# Minibinder design review: a YkgJ family cysteine cluster protein

The target is a YkgJ family cysteine cluster protein from a Spirochaetota bacterium, and the sequence may represent one domain of it.

Target sequence: MIYHNGLNFECQKCGNCCSGIPGYVYLTIDEIKNIARYLGIKPDDFIKKYTLKVIINGEPRLSLIETQNFDCIFYSKNKGCEIYPVRPYQCRSFPFWPANLENHEAWIKVSRLCPGVNRGRYYSAEEIREILLKQPDYNMNYFR

The binding site combines loops at G20–Y24 and I65–F70, strand residues within T51–I55 and at L64, and helical residues at I47–K49, K109, R112 and L113. A 75-residue minibinder meets it mainly through its second and third helices.

Starting binder: SLEEYEREVDRLIAEGDEDKLFAYYKILIKRVMELRERKEENPDDEELEREIQILYALAKRLAAQVFWIRLERNN

Predicted structure:
Amino acid sequence: MIYHNGLNFECQKCGNCCSGIPGYVYLTIDEIKNIARYLGIKPDDFIKKYTLKVIINGEPRLSLIETQNFDCIFYSKNKGCEIYPVRPYQCRSFPFWPANLENHEAWIKVSRLCPGVNRGRYYSAEEIREILLKQPDYNMNYFR
Amino acid sequence: SLEEYEREVDRLIAEGDEDKLFAYYKILIKRVMELRERKEENPDDEELEREIQILYALAKRLAAQVFWIRLERNN
């Protein structure tokens, strides 16, 4: 594993992971409740305004919608991420995703996108493994 | 129709023109948002939900192509 000896990361708040890169940001029901509380709105209103149901590998998930330039709806260049303190686990766990950790080449590609990669706080191999294990199940069929 | 949207997406991807891909992406996203508003008034309409999901998936296909073109241009 490329993280055998640990890796360094510290968010520089550059916005590159939130801007200009198409992708999905998946949400659990608990994350929706937490973000809605932070924004001062009801969870149902949050779902209606900021999310869209998508089918991924046959599973229904809720994802944040994006703006016209592939930006996350909560991102703006002058303010950054409006929900940074309560951002979803997918965003909080960046760059420690399975695809980014697959091999050294994948990690190098992430370092070219994100100036915080290989800088700042040290994460041990065990800490990285825990981050990978804590990935939520985003399947809406388990929402209660 | 959904078939017309899909044919146009396929044609635009084959052509590979970044500006046209992005322009159509914006059209599809606008349509998705319009249908989402209609869905609020008709929450049990399964056909509308299916249309939204398919159009959004088509929009994401366009977005991926635009991103790929931009990445290669900066290579």

All structures here are computed, and so is every verdict on whether a change strengthens, weakens or maintains binding; nothing is measured. Each design is made from and compared with the template, the best design so far. Changes always refer to binder residues.

## Helix 2 against the target's E66–F70 loop

Y25→L/E49→V is predicted to bind more weakly. In the template, Y25 on helix 2 hydrogen-bonds to target E66 and the T67 backbone and rests against Q68 and F70, while E49 on helix 3 lies against target K53. Leucine cannot make those hydrogen bonds, and valine removes a negative charge beside a lysine. Either might matter, but the variant has no reliable modelled pose to inspect.

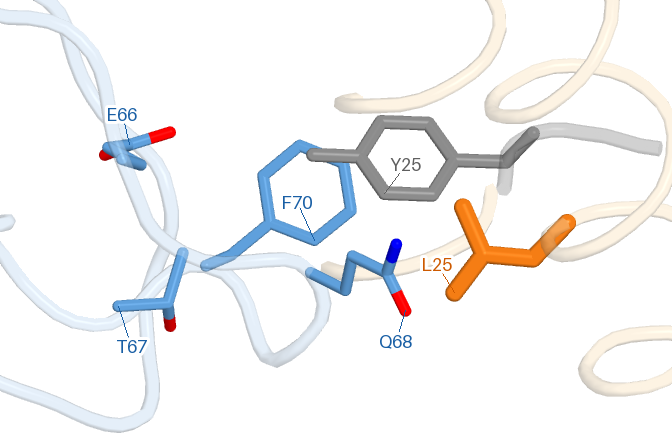
Y25→L beside target E66, T67, Q68 and F70, with the old side chain in gray, the new one in orange and target residues in blue. In every panel, a dashed line is a polar contact in that particular model; a bond that most other predictions lack is treated as absent in the text.

With Y25→R/Q53→H, predicted affinity is lower. Arginine replaces the ring at the loop with a flexible, charged chain, and histidine replaces a helix 3 glutamine that touches target I55. The binder again cannot be placed with confidence, so the cause is uncertain.

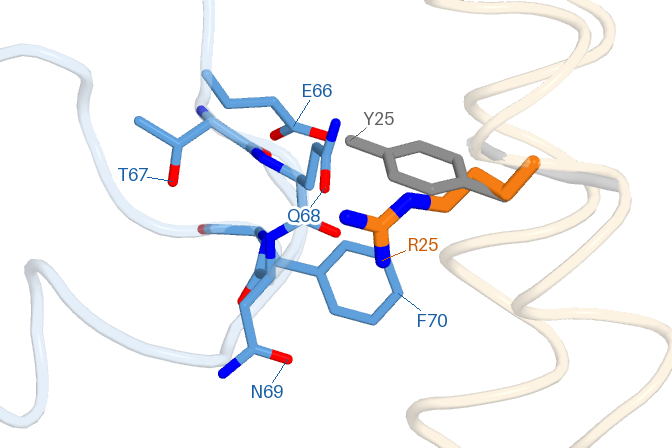
Y25→R near target E66–F70, with the variant laid onto the template's pose.

## The rim of the interface

F67→T is predicted to be tolerated. The phenylalanine on helix 3 covers target I21 and P22; threonine keeps the P22 contact and hydrogen-bonds to the G20 backbone. Elsewhere, binder L71 reaches target L113 and binder F22 leaves target N69. Gains and losses may cancel, and the template keeps F67.

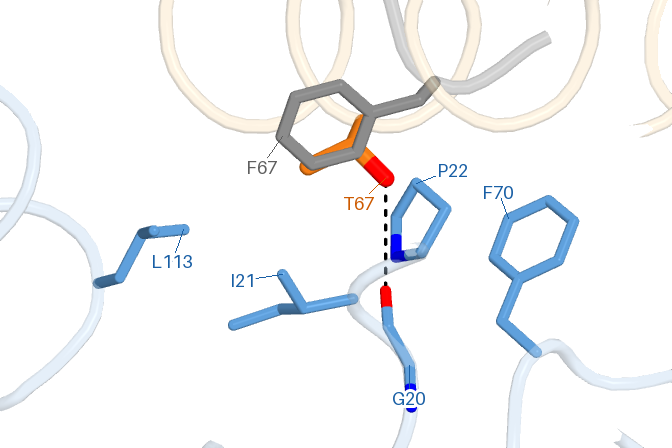
F67→T with target G20, I21, P22, F70 and L113.

Predicted affinity holds steady with E40→Y/E49→Q, which is not adopted. On helix 2, tyrosine lies against target K48, which the glutamate only grazes, while Q49 largely gives up the contact with target K53. Binder I29 also meets target Q68. This looks like an exchange of modest contacts.

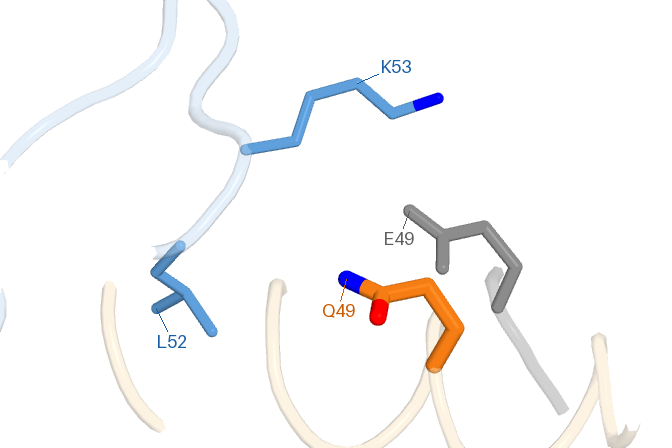
E49→Q beside target L52 and K53.

A64→R leaves predicted affinity about the same. Alanine and arginine alike only brush target P22 from helix 3, so the longer side chain finds no real partner and A64 stays.

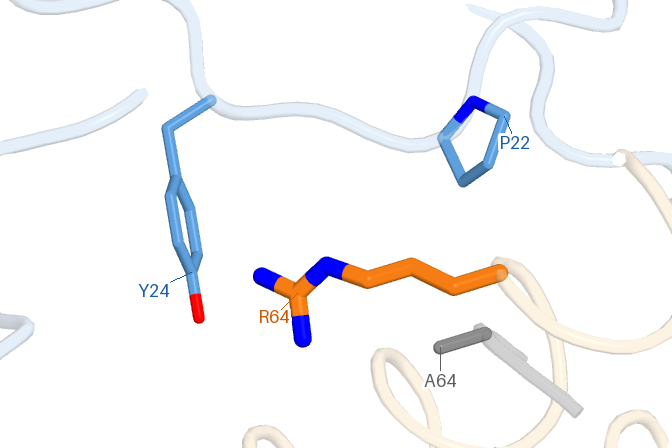
A64→R near target P22 and Y24.

Y25→N/A64→M is predicted to be tolerated. Asparagine loses the tyrosine's hydrogen bonds and scarcely reaches target F70, while methionine settles against target P22. The new packing may offset the loss, though the pair cannot show that. Y25 is evidently replaceable in at least this context, but the template retains it.

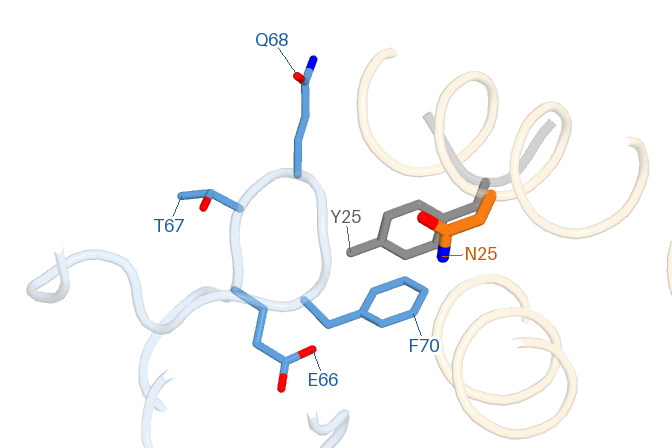
Y25→N with target E66, T67, Q68 and F70.

For E40→D, predicted affinity is essentially unchanged. Neither acid does more than skim target K48, despite the complementary charge, and the change is set aside.

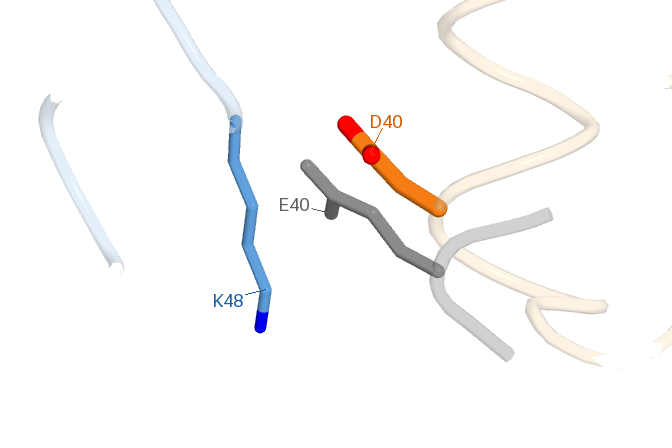
E40→D beside target K48.

K26→R/A64→L is predicted to bind about as well as the template, and is not kept. On helix 2, arginine loosens the lysine's contact with target Q68, and leucine at 64 hardly meets target P22. Binder Y25 adds packing against target E66, to no evident net effect.

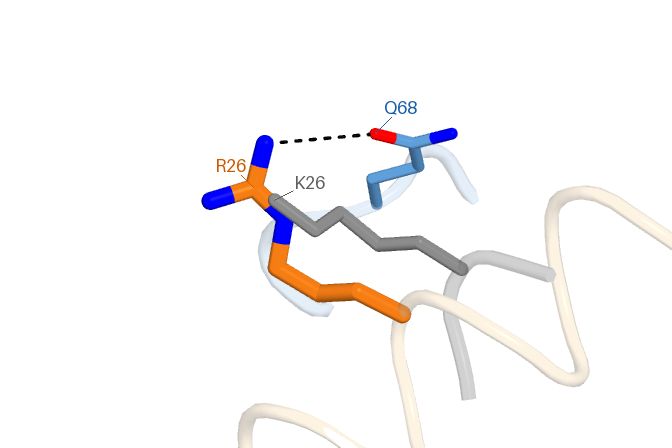
K26→R beside target Q68.

## The backbone at target K48 and T51

With R36→K/E40→N, predicted affinity rises. Lysine preserves the arginine's hydrogen bonds to the backbone of target K48 and T51, along with its packing on L52. Asparagine now lies against K48 and hydrogen-bonds to its backbone. An amide can donate to a carbonyl where a carboxylate cannot, making N40 the likelier source of the gain, although the changes are not separated. This design becomes the template.

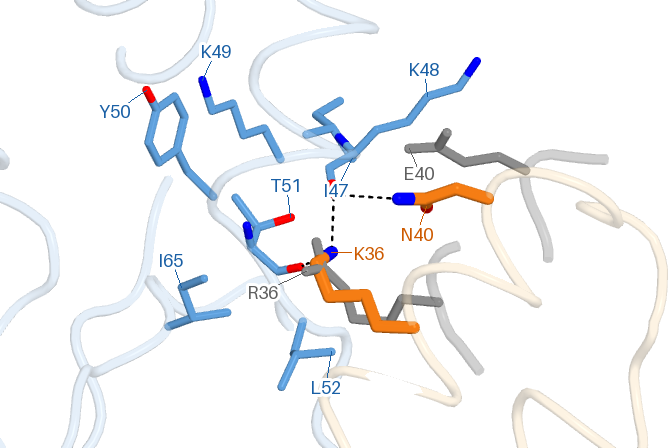
R36→K/E40→N with target I47–L52 and I65.

## Helices 2 and 3 across the site

F22→Y/K60→Y is predicted to be damaging. Y22 on helix 2 keeps the contact with target F70 and adds hydrogen bonds to N69 and the Q68 backbone. Y60 on helix 3 spreads over target P22, G23 and Y24, but forfeits the lysine's salt bridge to E66 and hydrogen bond to the G23 backbone. Binder Y25 also loses its bond to target E66. The new contacts apparently do not repay these losses.

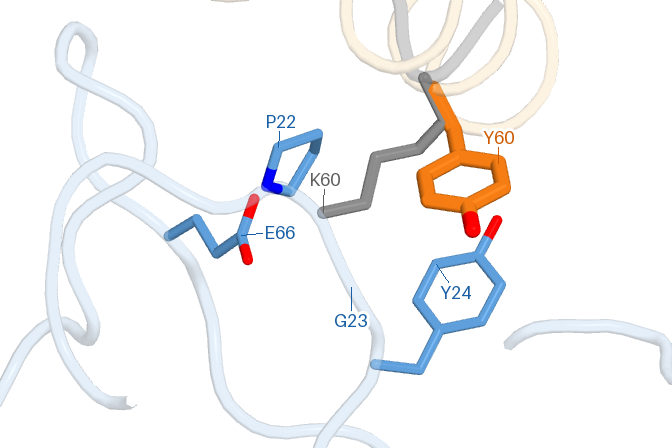
K60→Y with target P22, G23, Y24 and E66.

Predicted affinity falls with N40→Y. Tyrosine still lies against target K48 but no longer bonds to its backbone, and a new hydrogen bond from binder Y56 to the target E66 backbone does not compensate. This single change suggests that asparagine's hydrogen bond is worth more here than bulk.

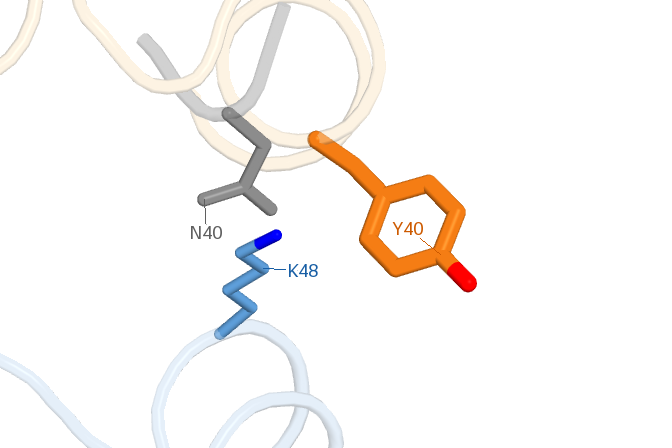
N40→Y beside target K48.

I52→Y/Y56→K is predicted to bind far more weakly. Both sit on helix 3, where I52 only grazes target L52, but Y56 nestles among target Y24, L52 and V54 and hydrogen-bonds to E66. Putting a charge into that largely hydrophobic patch is a plausible cause, though the bulky Y52 could contribute. No dependable pose is available to distinguish them.

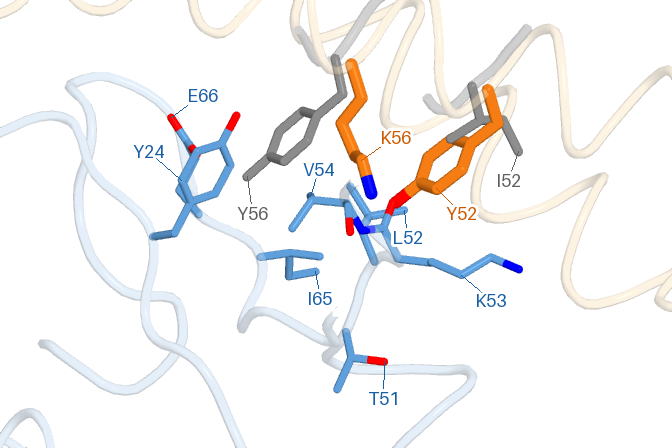
I52→Y/Y56→K near target Y24, T51–V54, I65 and E66, with the variant laid onto the template's pose.

Predicted affinity is lower for F22→L/Y25→R. The pair removes both helix 2 rings that contact target F70, including the tyrosine that bonds to E66. Lost aromatic packing may be responsible, but the model cannot settle on a trustworthy pose.

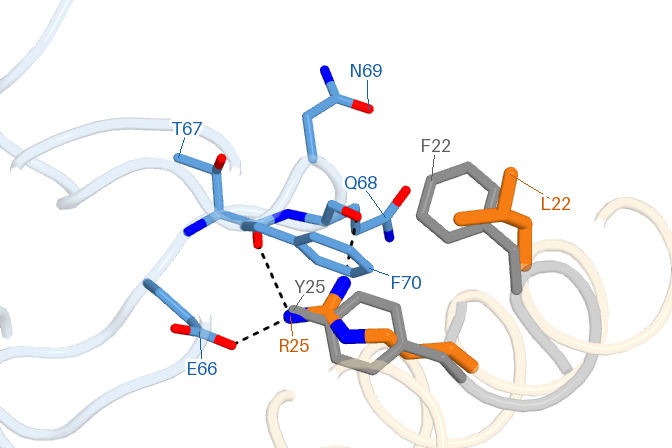
F22→L/Y25→R near target E66–F70.

K60→F/L71→Y is predicted to be tolerated, and the template stands. Like tyrosine, F60 covers target P22, G23 and Y24 at the expense of the lysine's polar contacts, and binder Y25 again loses its bond to target E66. Late in helix 3, Y71 contacts target K109 and L113, where leucine touches R112. That packing may compensate, or the earlier decline may owe something to Y22; the K60 salt bridge is not indispensable.

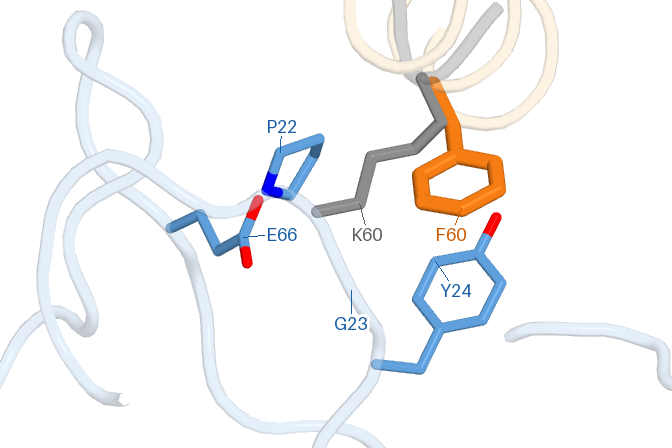
K60→F with target P22, G23, Y24 and E66.

## Helix 3 at the target's loops, strand and R112

A63→K is predicted to be advantageous. Alanine simply touches target P22 and F70. Lysine extends along G20, E66 and F70, forms a salt bridge with E66, and hydrogen-bonds to the backbone of I21 and F70; binder A64 also closes on target P22. An acid flanked by backbone carbonyls is a natural home for an ammonium group, which probably explains the gain. K63 enters the template.

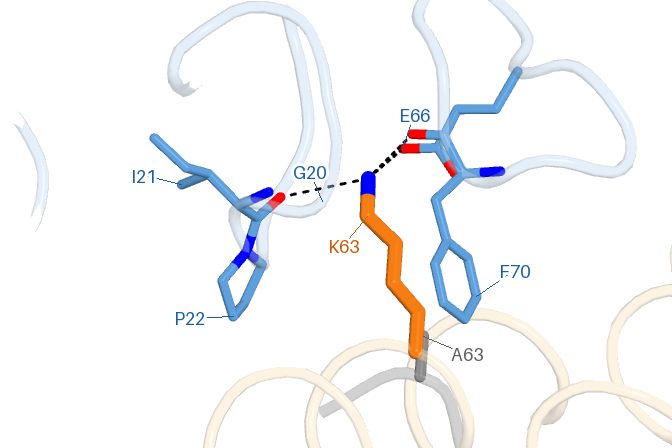
A63→K with target G20, I21, P22, E66 and F70.

For K26→R/Q53→I, predicted affinity is higher. R26 lies against target Q68 as the lysine does. I53 keeps the contact with target I55 and adds one with target K53, while binder N75, in the terminal loop, gains a hydrogen bond to target R112. Hydrophobic packing on the strand is the likelier explanation, since R26 accompanied no gain earlier, but neither change is tested alone. Both are carried forward.

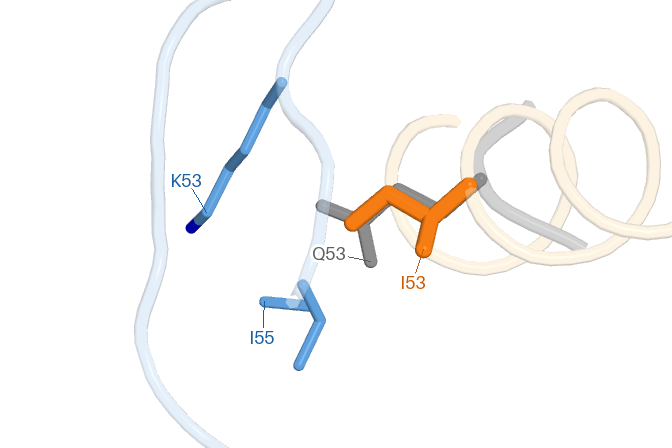
Q53→I beside target K53 and I55.

I52→L/L71→A is predicted to bind more weakly. Leucine at 52 makes fuller contact with target L52, and binder K36 gains contact with target K49, but alanine at 71 is too short to lie properly against target R112. That lost packing may outweigh the additions.

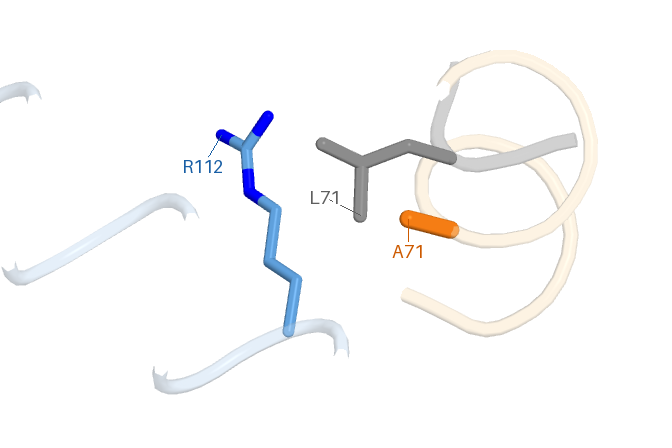
L71→A beside target R112.

With K63→R/V66→F, predicted affinity falls. Arginine keeps the salt bridge to target E66 and the bonds to the I21 and F70 backbone, while trading contact with G20 for P22. Phenylalanine touches target F70, as valine does. Binder R26 and Y56 gain hydrogen bonds, and binder F22 loses contact with target N69. The contacts do not clearly explain the decline, though crowding around F70 is possible.

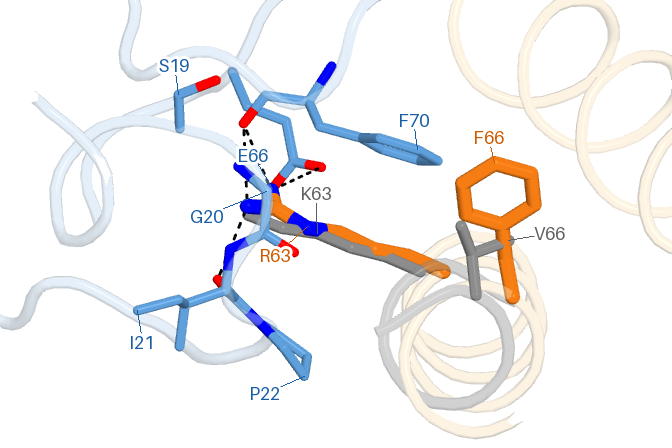
K63→R/V66→F with target S19–P22, E66 and F70.

## What the target asks of a binder

The best design overall carries K26→R/R36→K/E40→N/Q53→I/A63→K. It is predicted to bind far more tightly than the starting binder, with a confidently modelled interface.

Final binder: SLEEYEREVDRLIAEGDEDKLFAYYRILIKRVMELKERKNENPDDEELEREIIILYALAKRLKAQVFWIRLERNN

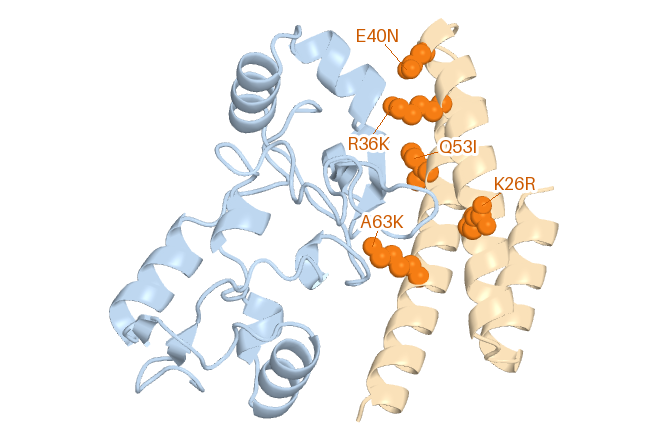
The final complex, with the target in pale blue, the binder in pale orange and side chains that differ from the start as orange spheres.

The predictions favor hydrogen-bond donors that reach the target's backbone. The clearest cases are lysine at binder position 63, which also pairs with target E66, and asparagine at 40, beside target K48. Lysine at 36 serves the same backbone stretch as N40, and K60 adds another link to target E66.

Around these, the favored packing comes from binder Y56 on target Y24, L52 and V54, binder I53 on the strand, binder F22, Y25 and V66 around target F70, and a substantial side chain at 71 against the target's helix. Most of that evidence comes from paired changes. Positions 64 and 67 appear more permissive, and 26 accepts lysine or arginine.

The predictions argue against replacing N40 with an acid or tyrosine, and most strongly against I52→Y/Y56→K. Leucine or arginine at 25, alanine at 71, tyrosines at 22 and 60, and larger residues at 63 and 66 also warrant caution, although each appears only within a paired change.